# Editing a helical minibinder against Raineyella thioredoxin

The chemical problem at this site on Raineyella thioredoxin was its mixed surface: an exposed tryptophan, loops with accessible backbone, and acidic and basic side chains close together. A binder has to cover the greasy parts of such a surface without leaving polar groups stranded away from water.

Target sequence: MENPTLDAVTDTTFAERVLAAEVPVLVDYWATWCSPCRQLDPILEELAVRYRDRVRFLRLDTDANAVTPDAQRVRGVPTVQIFVAGQEVRRFQGAKTKRELQDAVESVLA

Starting binder: SALTVAGLRRFVERVKETGMDDPGTVEFYYHRILRAIRAGRELYERIRREGGSEADAEEVLRELRVLAELLEEWERRKRELEEEARRAR

Computed backbone of the complex, before any changes:
Amino acid sequence: MENPTLDAVTDTTFAERVLAAEVPVLVDYWATWCSPCRQLDPILEELAVRYRDRVRFLRLDTDANAVTPDAQRVRGVPTVQIFVAGQEVRRFQGAKTKRELQDAVESVLA
Amino acid sequence: SALTVAGLRRFVERVKETGMDDPGTVEFYYHRILRAIRAGRELYERIRREGGSEADAEEVLRELRVLAELLEEWERRKRELEEEARRAR
């Protein structure tokens, strides 16, 4: 599967880039074999541009990073988490529409 | 970071506790079982190469045998769910 255009986060960078972040963070859990993950790609890329500097959008390859998906109780892909101040405030499993994702992002910025 | 014997054991326990009704979960764990088998074989070889505990090596082999059985079960379930989705289309 091709490289995603969003910044990657890994088992070794998760604490710094997600849990210690000073802005809300959206984490997209994906895998190359995950067909529905491709439906989210263009949506998340568009939202990352729209919310640049207000929300950090990251992707975690679940095949390459075993520790974080287990620690975060991720049970399938795609899964999206939104963190605020190191705490998970939203979680979605499965492909979601742009409206659903944007509403979730707006809800953590209000 | 690197897989440990305890980590392999915990993963096997996690798979046994995981339900097989959701297609996404089934596909996710099918792939993770495959990777765990590969990582477990590498762990076994590392233990043997570095003169590690014989008890640890045996535990890894035991867990690998369990994973092989789980792989067969999860693969069968994955195929069933894919067939159901194809018929519903």

Every structure and binding outcome here came from a predictive model, and none was measured.

Each design added edits to the running best, initially the starting binder. Edits always refer to binder residues.

## Design 1: E27F/H31M

Binder E27 and H31, a turn apart on helix 2, both rested against target W33. Replacing them was predicted to impair binding, and the model could not place the binder reliably. Hydrophobic groups might seem natural beside tryptophan, but its partly exposed ring may have suited polar neighbours. Both edits were dropped.

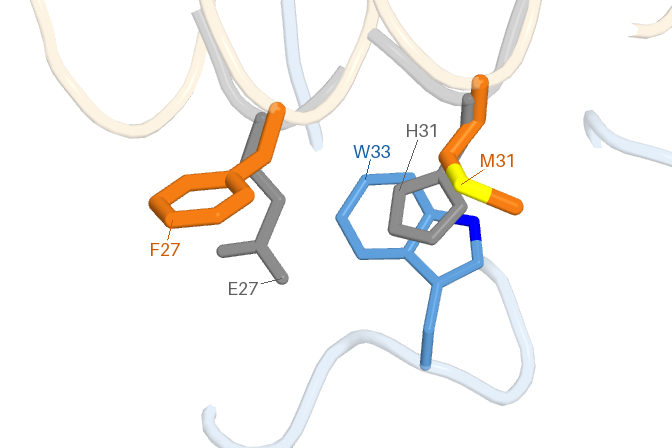
E27F/H31M beside target W33, with old side chains gray, new ones orange and target residues blue. Throughout, dashed lines are the polar contacts of just the one model drawn; a bond that most other predictions lack is treated as absent in the text.

## Design 2: E17V/R32L

Binder E17 on helix 1 had no steady partner, while R32 on helix 2 hydrogen-bonded to the backbone of target T62 and A66. Predicted binding was far weaker, with no dependable pose. Leucine's side chain cannot donate hydrogen bonds to backbone carbonyls, which made R32L the likelier culprit.

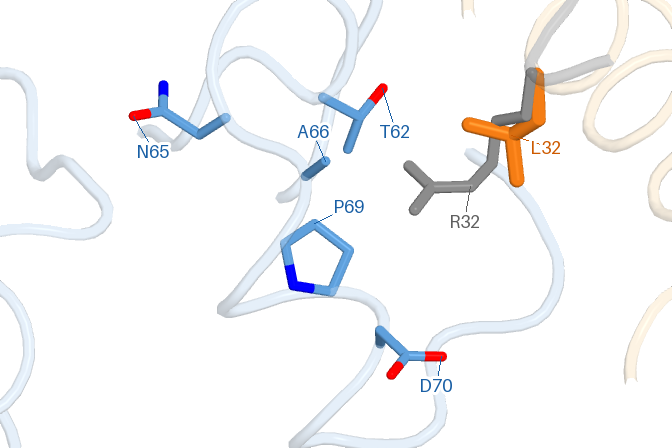
R32L with target T62, N65, A66, P69 and D70.

## Design 3: F28Y/A36F

On binder helix 2, F28 sat among target W33, T62 and the V74 to V77 loop, while A36 made no lasting contact. This design outperformed the start by a wide margin in silico and became the running best.

Y28 kept the ring contacts and added a hydrogen bond to the backbone of target V74, while F36 covered target A66 and D70. Binder S1, L3 and F11 picked up target D11, V67 and D70, respectively, though binder T25 lost its bond to the target R75 backbone. Both the hydroxyl and the added ring plausibly helped, but their shares could not be separated.

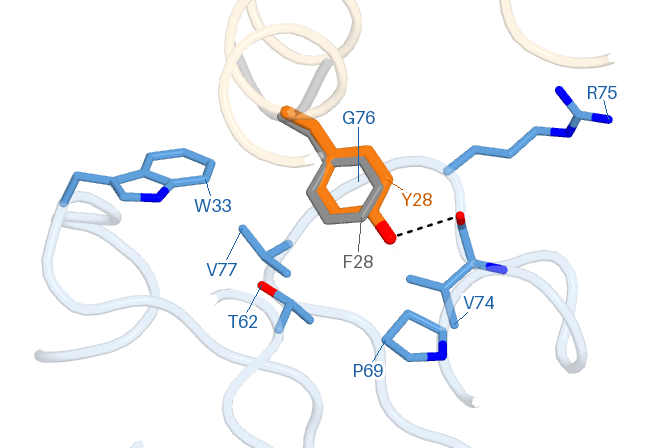
F28Y among target W33, T62, P69 and V74 to V77.

## Design 4: L3Y/F36Y

L3, in the binder's N-terminal loop, lay against target V67, and F36 against target A66 and D70. With two tyrosines, the design was less likely to bind, by the model.

Y3 met target A66 and Y36 hydrogen-bonded to target D70. That aspartate gained a salt bridge with binder R32 but lost one with binder R14, along with its contact with binder F11. The new bonds apparently did not repay the rearrangement.

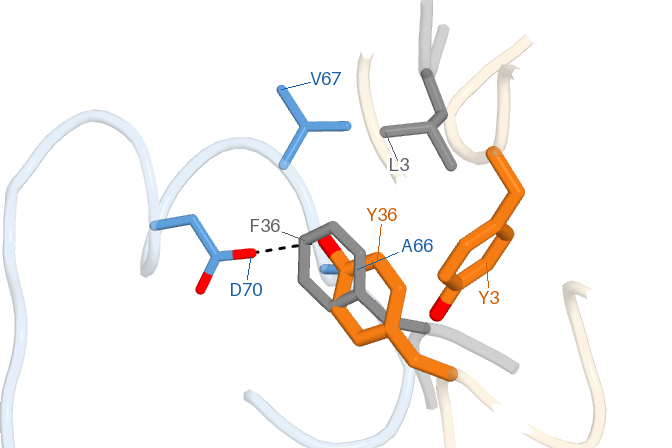
L3Y/F36Y near target A66, V67 and D70.

## Design 5: F11Y/R14K/T25A/H31M

On binder helix 1, F11 touched target D70, and R14 held it through a salt bridge and a hydrogen bond to its backbone. Binder T25 grazed target R75, and H31 met target W33. The combination badly underperformed the running best in silico, yielding no trustworthy pose. Lysine may have lacked arginine's reach and bonding geometry, but four simultaneous edits obscured the cause.

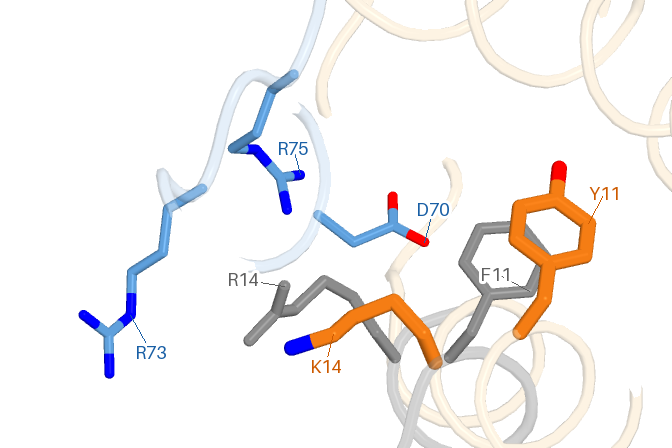
F11Y/R14K with target D70, R73 and R75.

## Design 6: A2P/R14Y

Binder A2 brushed target V67, while R14 held target D70 close to the like charges of target R73 and R75. These edits were predicted to destabilize the complex severely.

Y14 lay against target D70 and R73 without arginine's polar bonds, P2 had no steady partner, and binder S1, L3 and F11 lost contacts. Any relief from charge repulsion seemed too small to compensate.

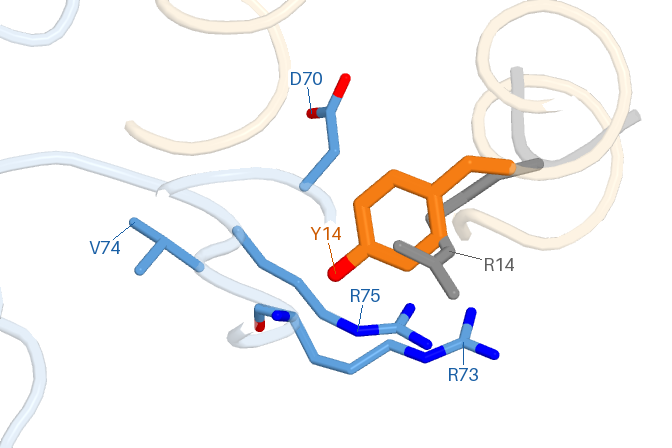
R14Y beside target D70, R73, V74 and R75.

## Design 7: S1W/L3M

Binder S1 shared a backbone hydrogen bond with target D11, and L3 touched target V67. Predicted binding was weaker than for the running best. W1 found no stable contact, M3 only skimmed target A66, and binder F11 left target D70. The new side chains probably fitted the terminus poorly against the target.

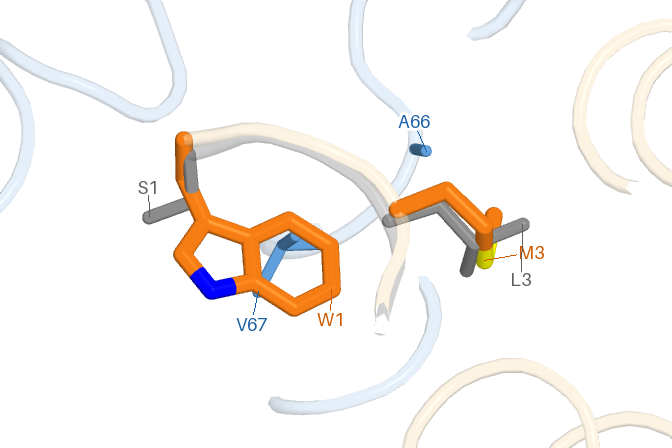
S1W/L3M near target A66 and V67, with the old binder laid onto the new pose.

## Design 8: E27S/R32W

Binder E27 flanked target W33, while R32 bonded to the backbone of target T62, N65 and A66 and lay along target P69. By the model, this design was far less likely to bind, and its placement was uncertain. Tryptophan, like leucine earlier, could not reproduce arginine's fan of hydrogen bond donors, a plausible explanation although E27S may have contributed.

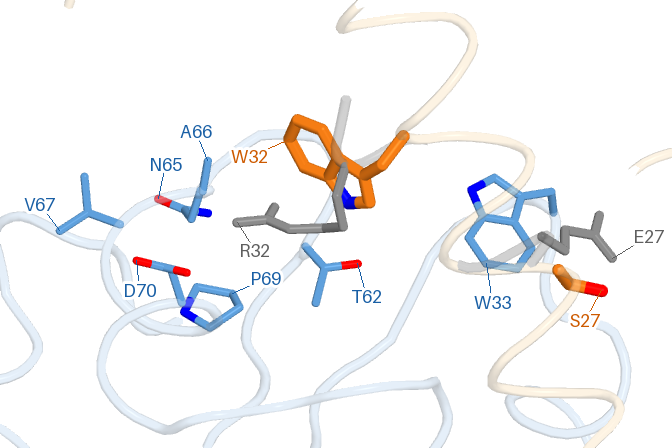
E27S/R32W with target W33, T62, N65, A66 and P69.

## Design 9: F11H/F36L

Both binder phenylalanines touched target D70, and F36 also covered target A66. The pair of edits was predicted to impair binding greatly. H11 still met the aspartate, but L36 made no steady contact, and binder Y28 lost its bond to target V74. Leucine may have been too short to span the gap.

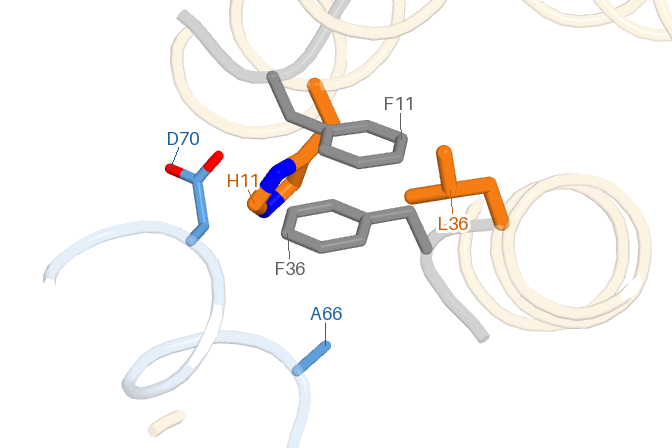
F11H/F36L beside target A66 and D70.

## Design 10: T25D/H31M

Binder T25 lightly touched target R75, and H31 rested on target W33. In silico, the design underperformed heavily, and no reliable complex emerged. Every design containing H31M had now fared poorly, though never with that edit alone. Aspartate may also have been costly near the target loop's backbone carbonyls.

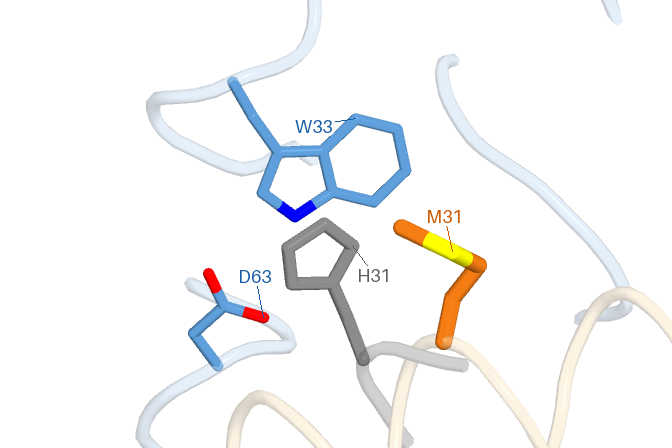
H31M with target W33 and D63.

## Design 11: G7A/R10V

Neither G7 nor R10, both on binder helix 1, consistently contacted the target. Predicted binding was stronger, and this design became the running best.

A7 and V10 only grazed target V67 and D70, respectively. Elsewhere, binder E17 gained a salt bridge with target R73 and binder T25 regained its bond to target R75, while the binder's S1 and L3 contacts and R14 salt bridge disappeared. Alanine may have steadied the helix, and removing a positive charge may have eased the approach to the target's arginines.

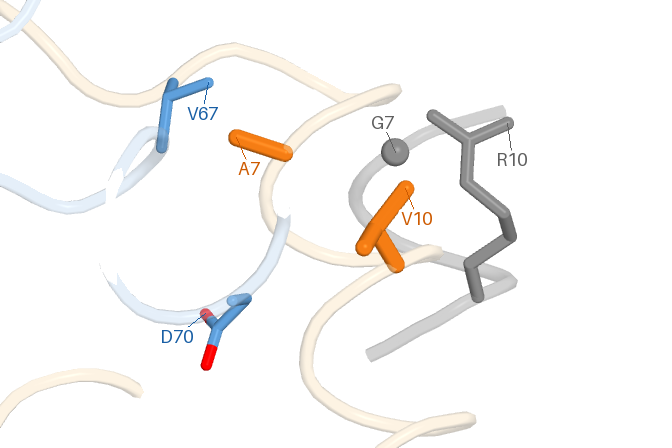
G7A/R10V near target V67 and D70.

## Design 12: Y28W/F36V

Binder Y28 filled the space between target W33, T62 and the V74 to V77 loop, while F36 lay on target A66. The model predicted a greatly destabilized complex and settled on no clear pose. Tryptophan was perhaps too large for that space, and valine too short to replace phenylalanine.

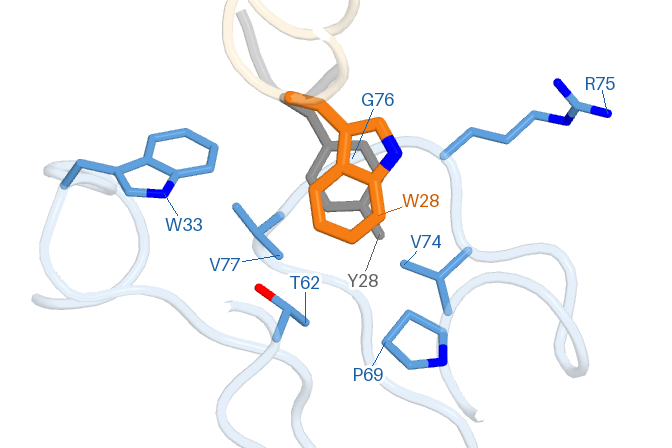
Y28W among target W33, T62, P69 and V74 to V77.

## Design 13: G24I/W74R

Binder G24 on helix 2 and W74 on helix 3 both lacked steady target contacts. Predicted binding was essentially unchanged, so neither edit was kept. I24 reached target G76 and binder D22 bonded to target Q93, while binder R74 remained uninvolved. The added contacts did not explain the flat result.

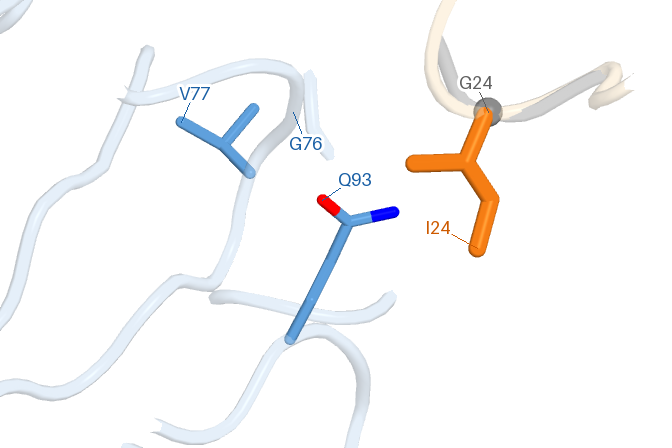
G24I beside target G76, V77 and Q93.

## Design 14: D22E/G24I/L34R/A39N

D22, in the loop before binder helix 2, just reached target Q93, whereas G24, L34 and A39 on that helix had no regular target partners. Together the edits were predicted to improve binding, and all were carried forward.

E22 hydrogen-bonded to target Q93, and I24 nestled against target G76, V77 and Q93. Glutamate's extra length may have let the bond and the packing coexist more comfortably. R34 and N39 made no steady contacts, but indirect effects remained possible.

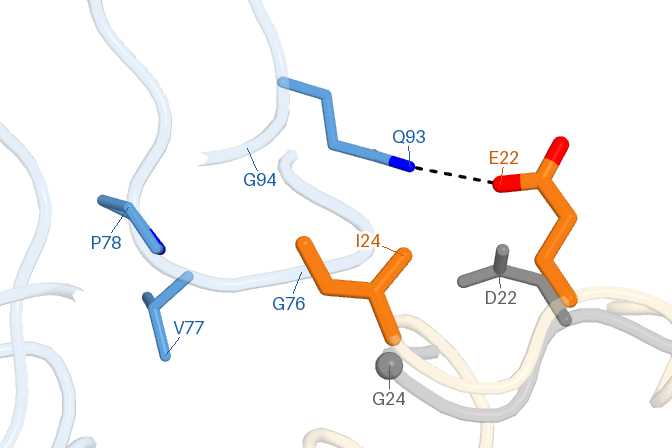
D22E/G24I with target G76, V77, P78, Q93 and G94.

## Design 15: S1H/G19R/E22S/H31I

Binder S1 skimmed target D11 and A64, loop residue G19 had no steady partner, E22 bonded to target Q93, and H31 touched target W33. This design underperformed the new running best in silico.

I31 still met the tryptophan, and binder R19 and D21 engaged target R75. However, H1 and S22 held nothing, and binder I24 left target V77. Serine was probably too short to maintain the link to target Q93.

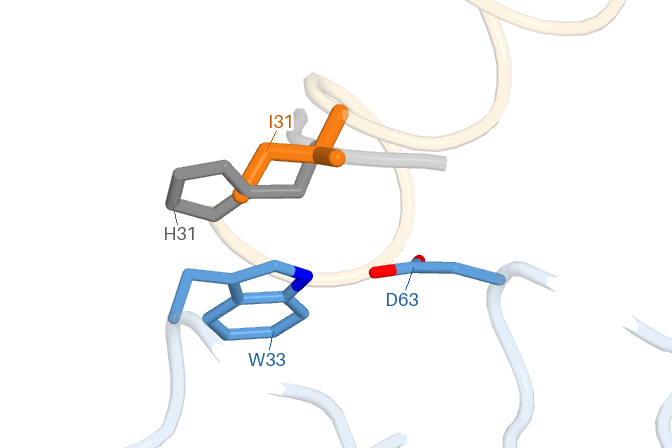
H31I beside target W33 and D63.

## Design 16: V10A/E17L/I24V/T25V

Binder V10 brushed target D70, E17 paired with target R73, I24 covered target G76, V77 and Q93, and T25 bonded to the target R75 backbone. Predicted binding became much weaker.

A10 and L17 lost contact, and both new valines touched the target only lightly. Valine resembles threonine in shape but lacks its hydroxyl, so the likely cost combined lost hydrogen bonding, a lost salt bridge and looser packing.

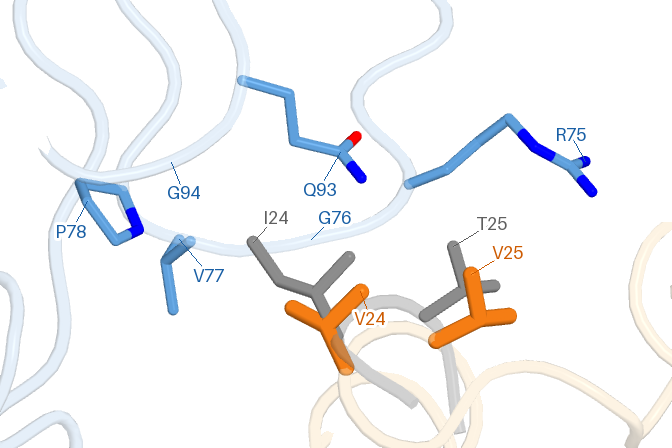
I24V/T25V near target R75, G76, V77 and Q93.

## Design 17: R14Y/I24S/E27F/H31T

Binder R14 bonded to the target D70 backbone, I24 lay over target G76, V77 and Q93, and E27 and H31 flanked target W33. The model rated the result far less likely to bind.

Y14 leaned on target D70 and R73, and T31 kept contact with target W33, which F27 scarcely reached. Binder S24 and T25 bonded to target Q93 in place of E22. Those bonds apparently could not offset the lost packing and backbone interactions.

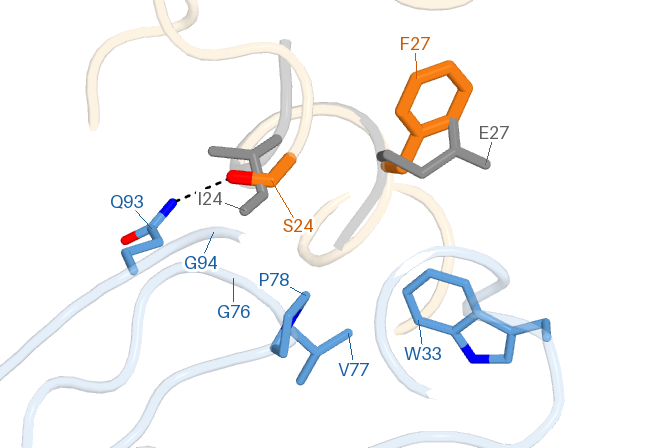
I24S/E27F with target W33, G76, V77 and Q93.

## Design 18: V10A/T25D

Binder V10 made glancing contact with target D70, while T25 rested against target R75 and bonded to its backbone. The edits were predicted to impair binding sharply, leaving no credible pose. Aspartate near arginine might look attractive, but threonine's bonding partner was the backbone, which may have needed a neutral hydroxyl. V10A could also have contributed.

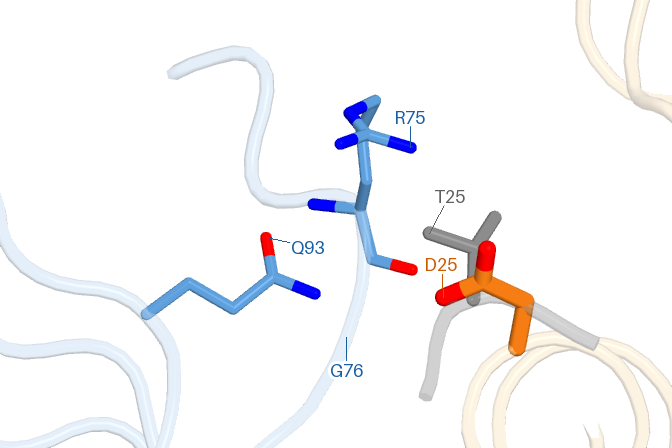
T25D beside target R75, G76 and Q93.

## The accumulated edits: G7A/R10V/D22E/G24I/F28Y/L34R/A36F/A39N

Design 14 was the overall best, far outperforming the start in silico with a confidently modelled interface.

Final binder: SALTVAALRVFVERVKETGMDEPITVEYYYHRIRRFIRNGRELYERIRREGGSEADAEEVLRELRVLAELLEEWERRKRELEEEARRAR

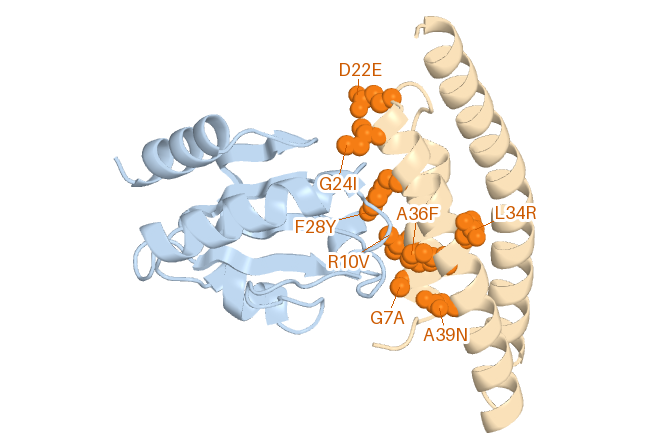
The whole final complex, with the target pale blue, the binder pale orange and side chains that differ from the start as orange spheres.

## What the predictions favored

The predictions favored an interface built on binder helix 2. Tyrosine at 28 fitted between target W33 and the V74 to V77 loop, although its early hydrogen bond did not persist. Arginine at 32 bonded to the backbone of target T62, N65 and A66 and paired with target D70. Sizeable hydrophobic groups sat on either side, with I24 over target G76 and V77 and F36 on target A66.

Around that core, the favored binder offered polar partners: R14 for the target D70 backbone, E17 for target R73, E22 for target Q93, T25 for the target R75 backbone, and E27 and H31 beside target W33. Binder Y29 and R35 contacted target R75 and D63, respectively, but were never varied.

The predictions disfavored designs that replaced binder R14, T25 or R32, shrank position 24 or 36, enlarged 28 to tryptophan, or made 27 and 31 greasier. Because edits always came in groups, each of these preferences remained an inference.